# Substitutions in a minibinder against a DUF4274 protein

The target is a DUF4274 domain-containing protein from Bacteroidales: MYENLSEKRKQELDTLREWAVCAGDDYYFSMAQSDFEKSMKGCENEEFFKAYSRQRKIGMEEFANEISRQITSIHNSEELHYLLESYNYDDGNWTIMQCISHSCCDIHTARMVYWLLSPDYYYDSYTDLEHVPDSDINKGTPKVLKFIEEKALSKGFVHSLTSEYEDEEVPSSNEYTGRIPDSLFAGKD

The starting design is a 67-residue minibinder: MTKYDFERVRMKSVPIPGDKVRQIARVDYYDGDEYKKKTIILEIPEEDAEEVKRKLRNNKSAIDELL

Here is the predicted structure of the unmutated complex.
Amino acid sequence: MYENLSEKRKQELDTLREWAVCAGDDYYFSMAQSDFEKSMKGCENEEFFKAYSRQRKIGMEEFANEISRQITSIHNSEELHYLLESYNYDDGNWTIMQCISHSCCDIHTARMVYWLLSPDYYYDSYTDLEHVPDSDINKGTPKVLKFIEEKALSKGFVHSLTSEYEDEEVPSSNEYTGRIPDSLFAGKD
Amino acid sequence: MTKYDFERVRMKSVPIPGDKVRQIARVDYYDGDEYKKKTIILEIPEEDAEEVKRKLRNNKSAIDELL
Repeated sequence: MYENLSEKRKQELDTLREWAVCAGDDYYFSMAQSDFEKSMKGCENEEFFKAYSRQRKIGMEEFANEISRQITSIHNSEELHYLLESYNYDDGNWTIMQCISHSCCDIHTARMVYWLLSPDYYYDSYTDLEHVPDSDINKGTPKVLKFIEEKALSKGFVHSLTSEYEDEEVPSSNEYTGRIPDSLFAGKD
Repeated sequence: MTKYDFERVRMKSVPIPGDKVRQIARVDYYDGDEYKKKTIILEIPEEDAEEVKRKLRNNKSAIDELL
């Protein structure tokens, strides 16, 4: 895997991922400076302090635009897959949406993201993705799942990566076969 | 500084009955030369979920203690 990614490029993508996590997160944005510094004291990831400091300086919208331009400039399916492979899916859906809406997003990347977002919880709990109530704390996640399903049905994901990129968490089938688009299961086209 | 060399950490939280959140962390790491995988499940009050998430995200050494 990642035979076409240099170590330097991997480091650039790791940094981009860490900054992208911050782009959709307003938790530190309105803090007084002393409170921000106290909250970040002992944070082991120095990139977070840098990224949130930039966000606080230029504003939420401009910071997100800077990160969006960097993600949009990616023209390689392997790089998008690398960016999301170590993404913490509790860090919000903004980065996920930037990547899955990208024109070079590969089906293997889409499958990995889809199944990490736990579609089975929503299908077990509700009639369909459109009936998830606003009181559900993860109400934004069904919108991401629906976007992936619709893009998969319209054949919008590319097929440039090999089966080596199939994430081990992606099932070949489950009880929602026939309701979930077939191409989102492992080994399907 | 962490005890383990983390290859991949993926976390996702889902609501569960009783105003709680189930936080599931799948961790791939090296213990010396040995590659290991572990699933960590935390069931915490919904009101505490954000604080726990940020602690684990900001401090990889906190993940060492769960392994």

The site consists largely of loops rich in acidic residues, interspersed with aromatic and aliphatic side chains. Binder strand 1 runs past target E85 and L116 and pairs its backbone with target Y89 and D90. Binder helix 1 faces target D25, Y28 and D91, while the start of helix 2 meets target E44.

All structures and binding changes here are computed predictions, untested by experiment. Each round is compared with the parent sequence, the best design up to that point.

## Round 1: N58→H

N58→H scores above the starting design and is carried forward. On helix 1, asparagine hydrogen-bonds to target Y28 and rests against C43. Histidine keeps both contacts and also reaches target F48, though a backbone hydrogen bond with target E44 drops out. The ring probably fills this partly aromatic patch better.

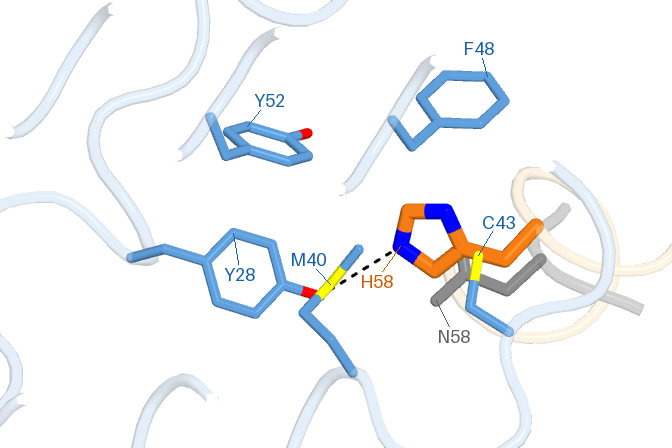
N58→H beside target Y28, C43 and F48, with the old side chain gray, the new one orange and target residues blue. Dashes in these pictures mark polar contacts in a single prediction; the discussion ignores those that don't recur across predictions.

## Round 2: R54→H

R54→H is predicted to be harmful and is discarded. Both side chains lie against target Y27 and Y28, but arginine's salt bridge to target D25 becomes a hydrogen bond. Histidine is shorter and mostly neutral, so it is likely a poorer partner for the carboxylate.

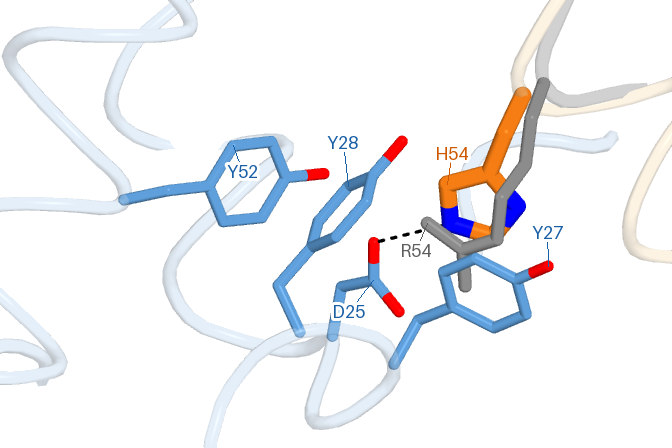
R54→H with target D25, Y27 and Y28.

## Round 3: S61→N

S61→N scores far below the parent sequence. Near the start of helix 2, serine hydrogen-bonds to target E44 through both backbone and side chain. The variant cannot be placed reliably on the target, so its contacts are unknown. Asparagine may be too large for this close arrangement.

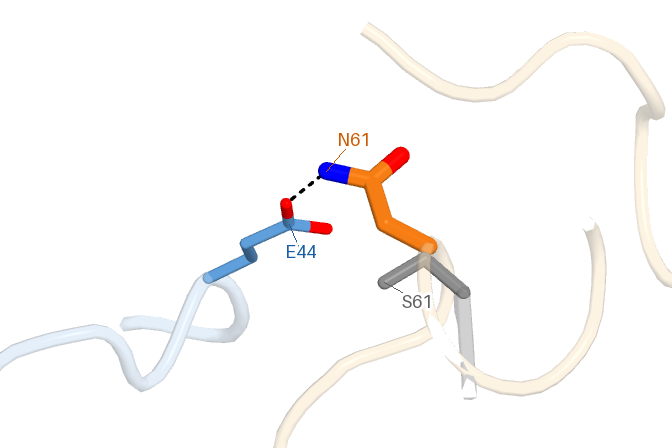
S61→N next to target E44.

## Round 4: R57→L

With R57→L, the design is expected to be a much weaker binder. This helix 1 arginine forms salt bridges with target D25 and D91, hydrogen-bonds to target Y52, and touches target V21 and F48. No dependable complex emerges with leucine, plausibly because it can supply none of those polar interactions.

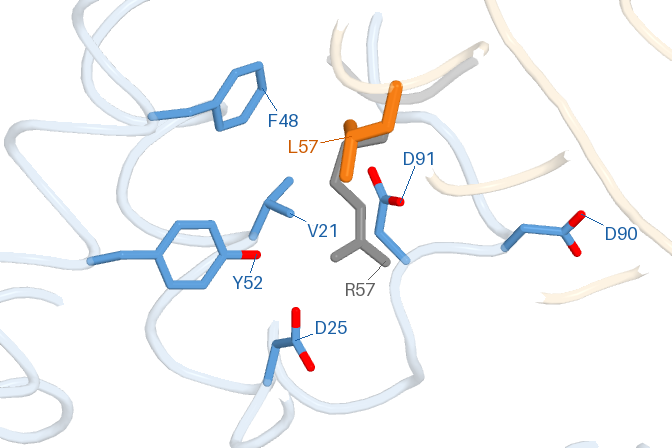
R57→L among target D25, F48, Y52 and D91.

## Round 5: V9→A + P15→Q

V9→A + P15→Q, both on strand 1, scores below the parent sequence. Position 9 loses its backbone hydrogen bond to target S86 and now only grazes the surface. Glutamine at 15 touches target I137 but gives up proline's contacts with target Y121 and D136. Either loss could be responsible.

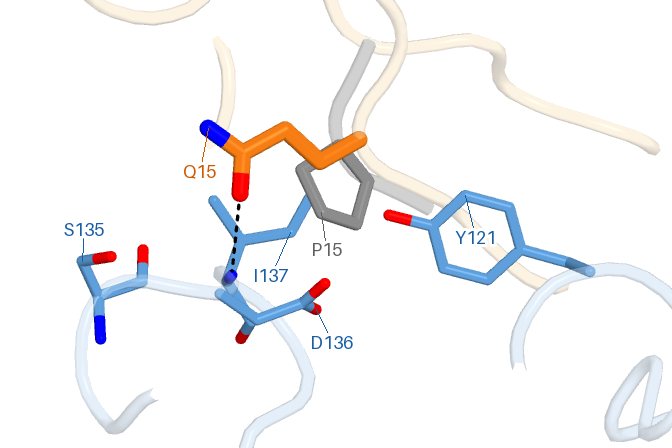
P15→Q near target Y121, D136 and I137.

## Round 6: S61→G

The prediction for S61→G is weaker binding. Glycine loses both of serine's hydrogen bonds to target E44, and binder N59 loses its bond to that residue's backbone. With a larger and a smaller replacement both disfavored, serine's compact hydroxyl seems well matched to this spot.

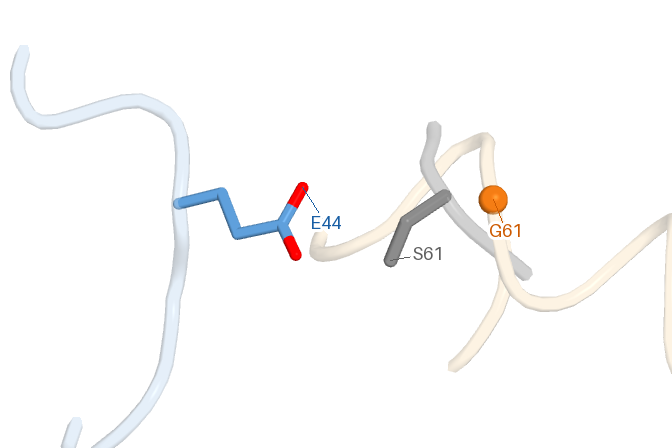
S61→G next to target E44.

## Round 7: R8→Y + K37→E

Together, R8→Y + K37→E are predicted to be harmful. On strand 1, tyrosine still touches target S86 but forfeits arginine's salt bridges to target E85, D167 and E168. On strand 3, glutamate loses lysine's bridge to target E168. Both substitutions make the binder more negative beside an acidic patch, a likely cost that cannot be divided between them.

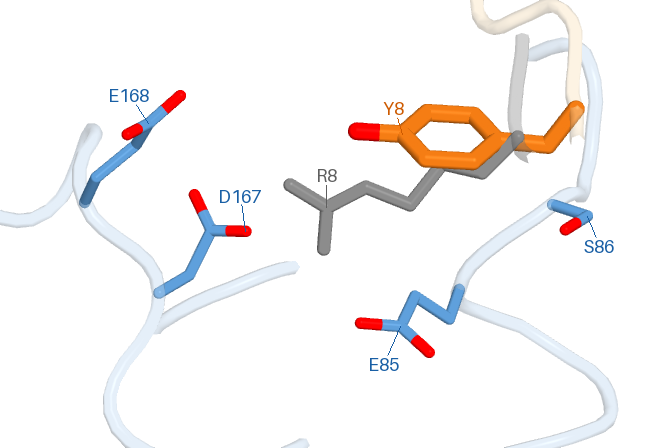
R8→Y with target E85, S86, D167 and E168.

## Round 8: R10→N

R10→N scores below the parent sequence. This strand 1 arginine lies along target E85, S86 and L116 and pairs with target D167. Asparagine instead hydrogen-bonds to the backbone of target E85 and touches Y89. Binder R26 picks up target D167, but that apparently does not replace the lost reach and charge.

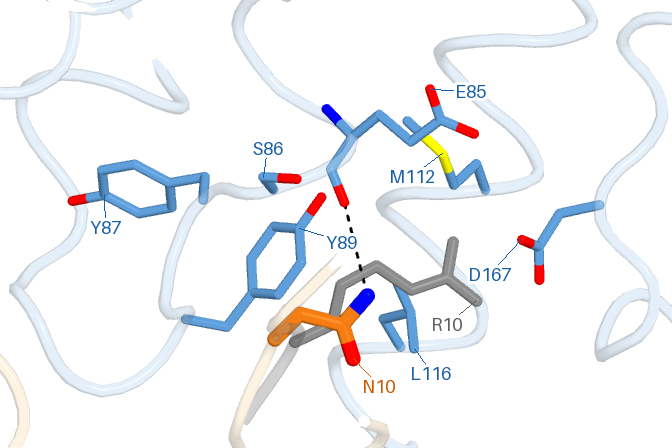
R10→N among target E85, Y89, L116 and D167.

## Round 9: A25→I + H58→N

A25→I + H58→N scores about level with the parent sequence, which stays in place. Position 25, on strand 2, has no persistent target contact with either side chain. Restoring asparagine at 58 trades packing against target F48 for the backbone bond with target E44. Round 1 would suggest a loss, and the contacts do not explain its absence.

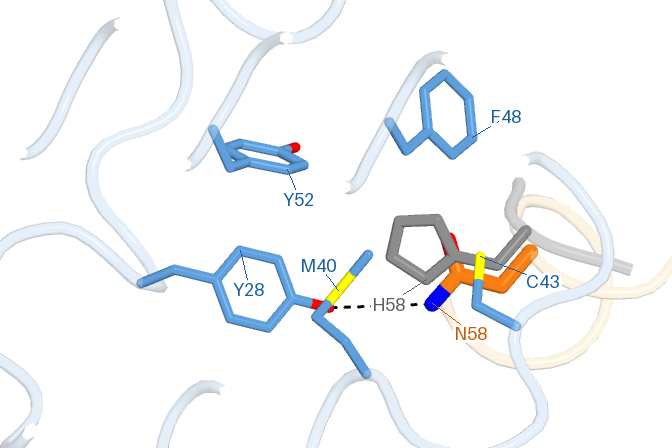
H58→N beside target Y28, C43 and F48.

## Round 10: K12→N + P15→T

K12→N + P15→T is expected to give a stronger binder, and both substitutions join the parent sequence. Lysine at 12 hydrogen-bonds to target N138 and T141; asparagine bonds instead to target S118 and the L116 backbone, while still touching L117. Threonine at 15 keeps the backbone bond to target Y121 with less packing than proline. A short amide may suit the polar groups near strand 1, but neither substitution is tested alone.

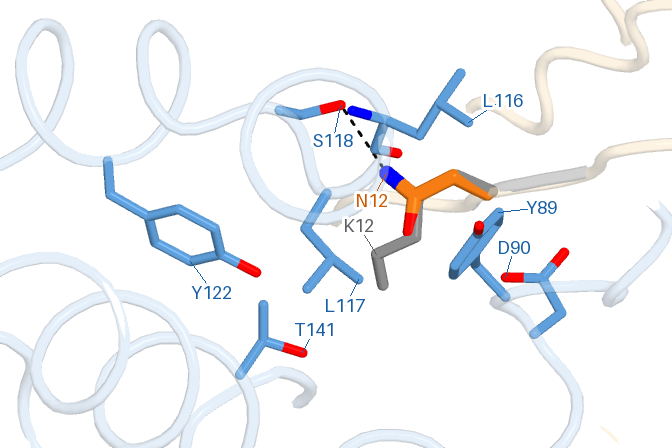
K12→N with target L116, L117, S118 and T141.

## Round 11: R8→L

R8→L is predicted to be very harmful. It removes the charge that pairs with target E85, D167 and E168, and no trustworthy binding arrangement is found. Consistent with round 7, this acidic cluster appears to need a positive partner.

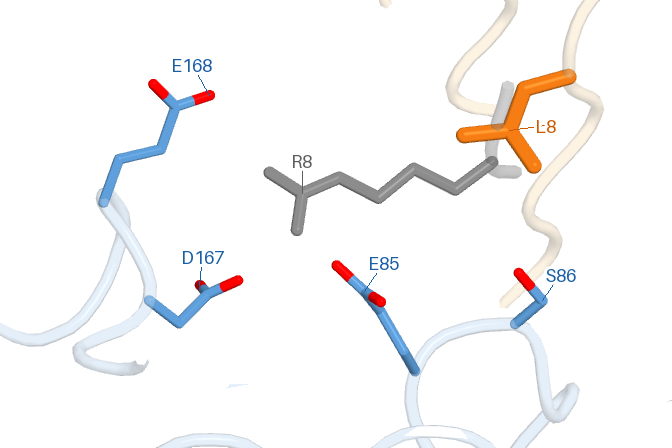
R8→L near target E85, D167 and E168.

## Round 12: V52→F

V52→F is predicted to be harmless, but brings no clear gain and is not kept. Neither side chain at this helix 1 position steadily touches the target, which probably explains the tolerance, although binder R54 loses its contact with target Y28.

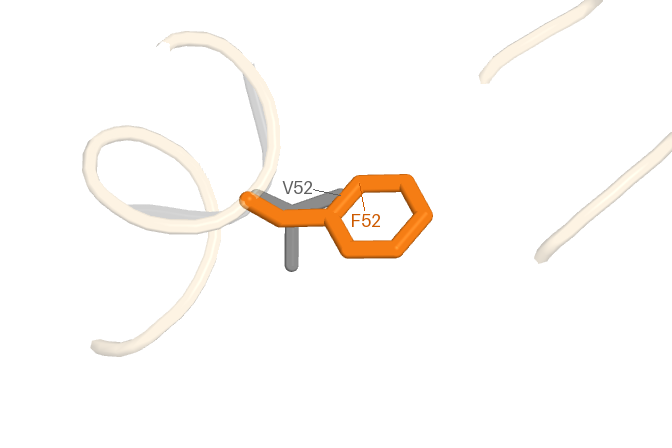
V52→F, with no target residue close enough to be drawn.

## Round 13: R10→F

R10→F scores far below the parent sequence. Phenylalanine retains packing against target Y89 and L116 but loses target E85 and the salt bridge to D167. Binder R8 also loses its bridge to target E168. Hydrophobic contact seems a poor exchange for charge here.

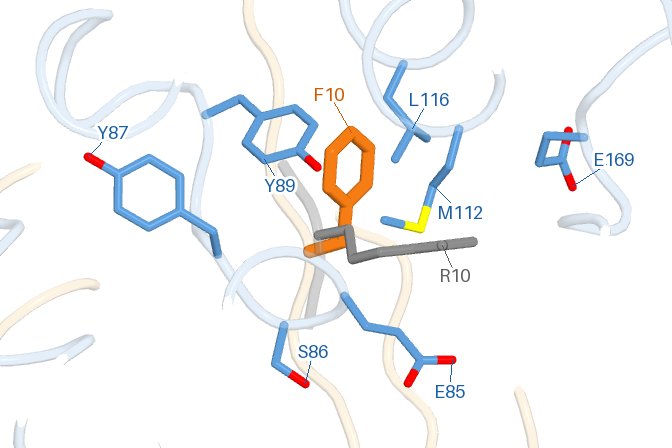
R10→F among target E85, Y89 and L116.

## Round 14: R54→L

A weaker binder is expected from R54→L. Leucine still touches target Y27, but neither Y28 nor D25. As with histidine, some packing survives while the salt bridge disappears, pointing to that charge pair as arginine's advantage.

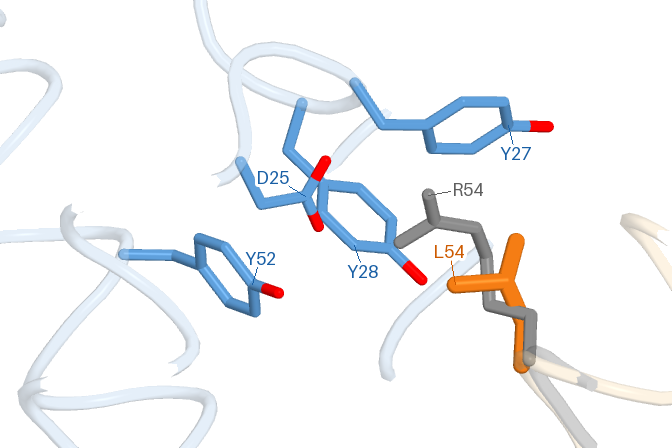
R54→L with target D25, Y27 and Y28.

## Round 15: R10→M + H58→Y

R10→M + H58→Y scores below the parent sequence. Methionine adds contact with target M112 but cannot form the bridge to D167. Tyrosine gains packing against target Y28 and Y52 and a hydrogen bond to the latter, while losing a backbone bond to target E44 seen in this parent sequence. The lost charge may outweigh the added contacts, though tyrosine's own effect is unknown.

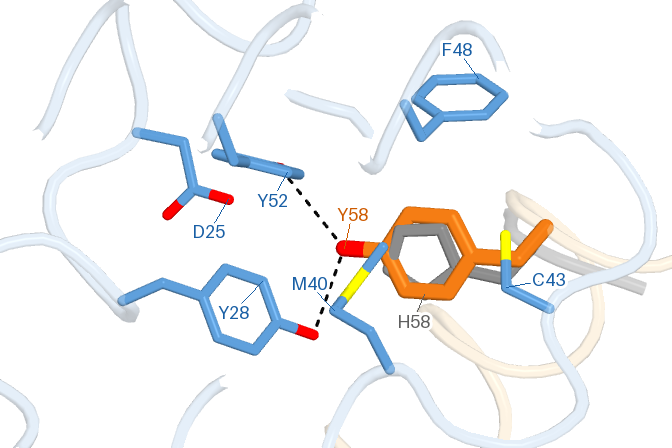
H58→Y beside target Y28, C43, F48 and Y52.

## Round 16: K53→R + R54→F

K53→R + R54→F is expected to weaken binding greatly. In the parent sequence, K53 rests against target D90 and R54 pairs with target D25; the variant has no reliable modelled placement. Losing that pair fits the other results at 54, but the larger drop could reflect either substitution.

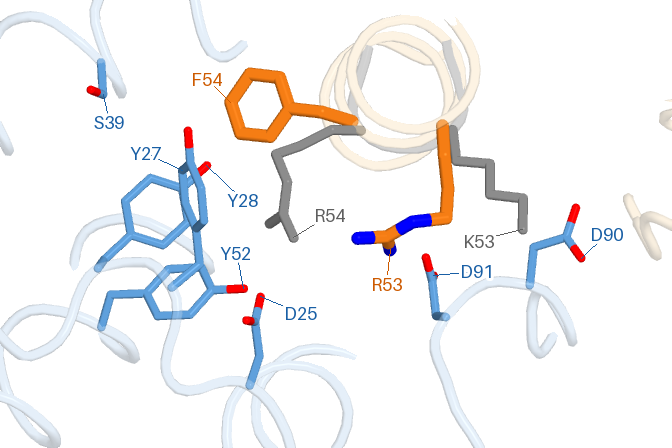
K53→R + R54→F near target D25, Y27, Y28 and D90.

## Round 17: A49→Y

A49→Y is predicted to be helpful and enters the parent sequence. Alanine on helix 1 makes no lasting target contact, whereas tyrosine hydrogen-bonds to target D90 and lies against I137. Binder H58 loses its backbone bond to target E44, but spanning the gap with a polar-tipped ring apparently more than compensates.

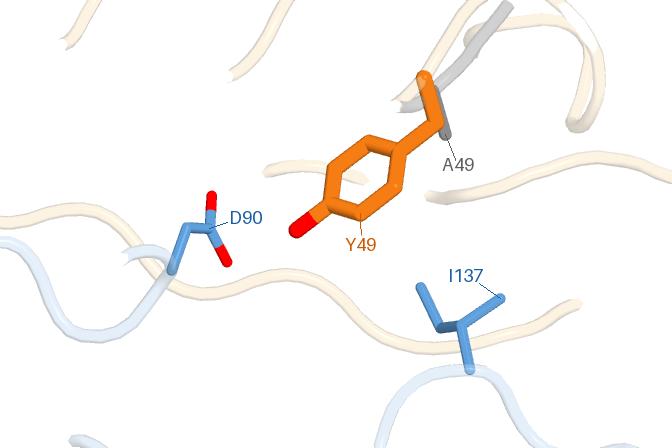
A49→Y with target D90 and I137.

## Round 18: R10→K + M11→Y

R10→K + M11→Y scores far below the parent sequence. Lysine keeps the bridge to target D167 but loses the one arginine now makes to E168, and binder R8 loses both of these partners. Tyrosine at 11 preserves the backbone pairing with target Y89 and D90 and adds packing against D90. The disrupted charge network is a plausible cause, though either substitution could trigger it.

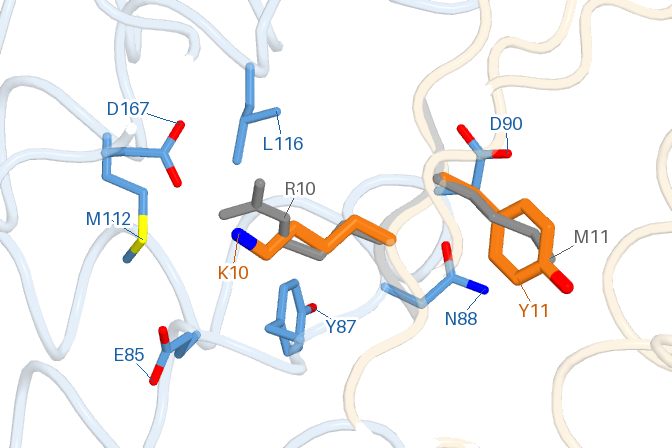
R10→K + M11→Y among target E85, N88, D90, L116 and D167.

## The final design

The best design comes from round 17, carries N58→H + K12→N + P15→T + A49→Y, and scores far above the start: MTKYDFERVRMNSVTIPGDKVRQIARVDYYDGDEYKKKTIILEIPEEDYEEVKRKLRHNKSAIDELL

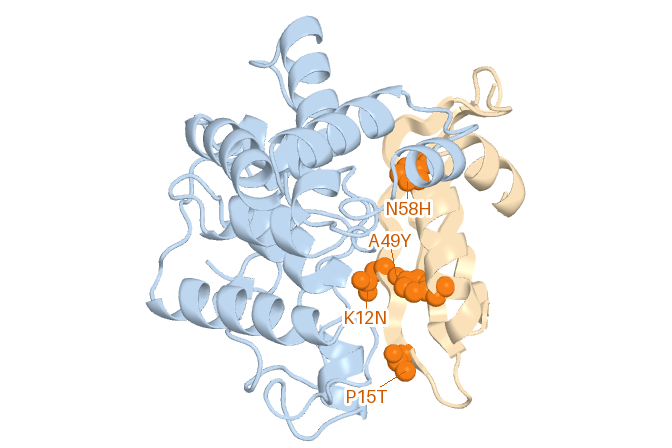
The final complex, with the target pale blue, the binder pale orange and side chains that differ from the start as orange spheres.

## What this target wants

The predictions favor arginine facing two acidic patches: binder R8 and R10 at target E85, D167 and E168, and binder R54 and R57 at target D25, with R57 also reaching D91. They also favor a small hydroxyl side chain, serine, at binder position 61 beside target E44.

Around these anchors, the best model pairs the backbone of binder M11 with target Y89 and D90, and carries short polar residues at 12 and 15, supported only as a pair. Rings that both pack and hydrogen-bond are favored on helix 1: histidine at 58 against target Y28 and F48, and tyrosine at 49 against target D90 and I137.

The predictions argue against trading the four arginines for neutral side chains, even when packing survives, and against enlarging or removing the serine side chain at 61. Extra bulk that never reaches the target, as at binder position 52, offers no expected benefit.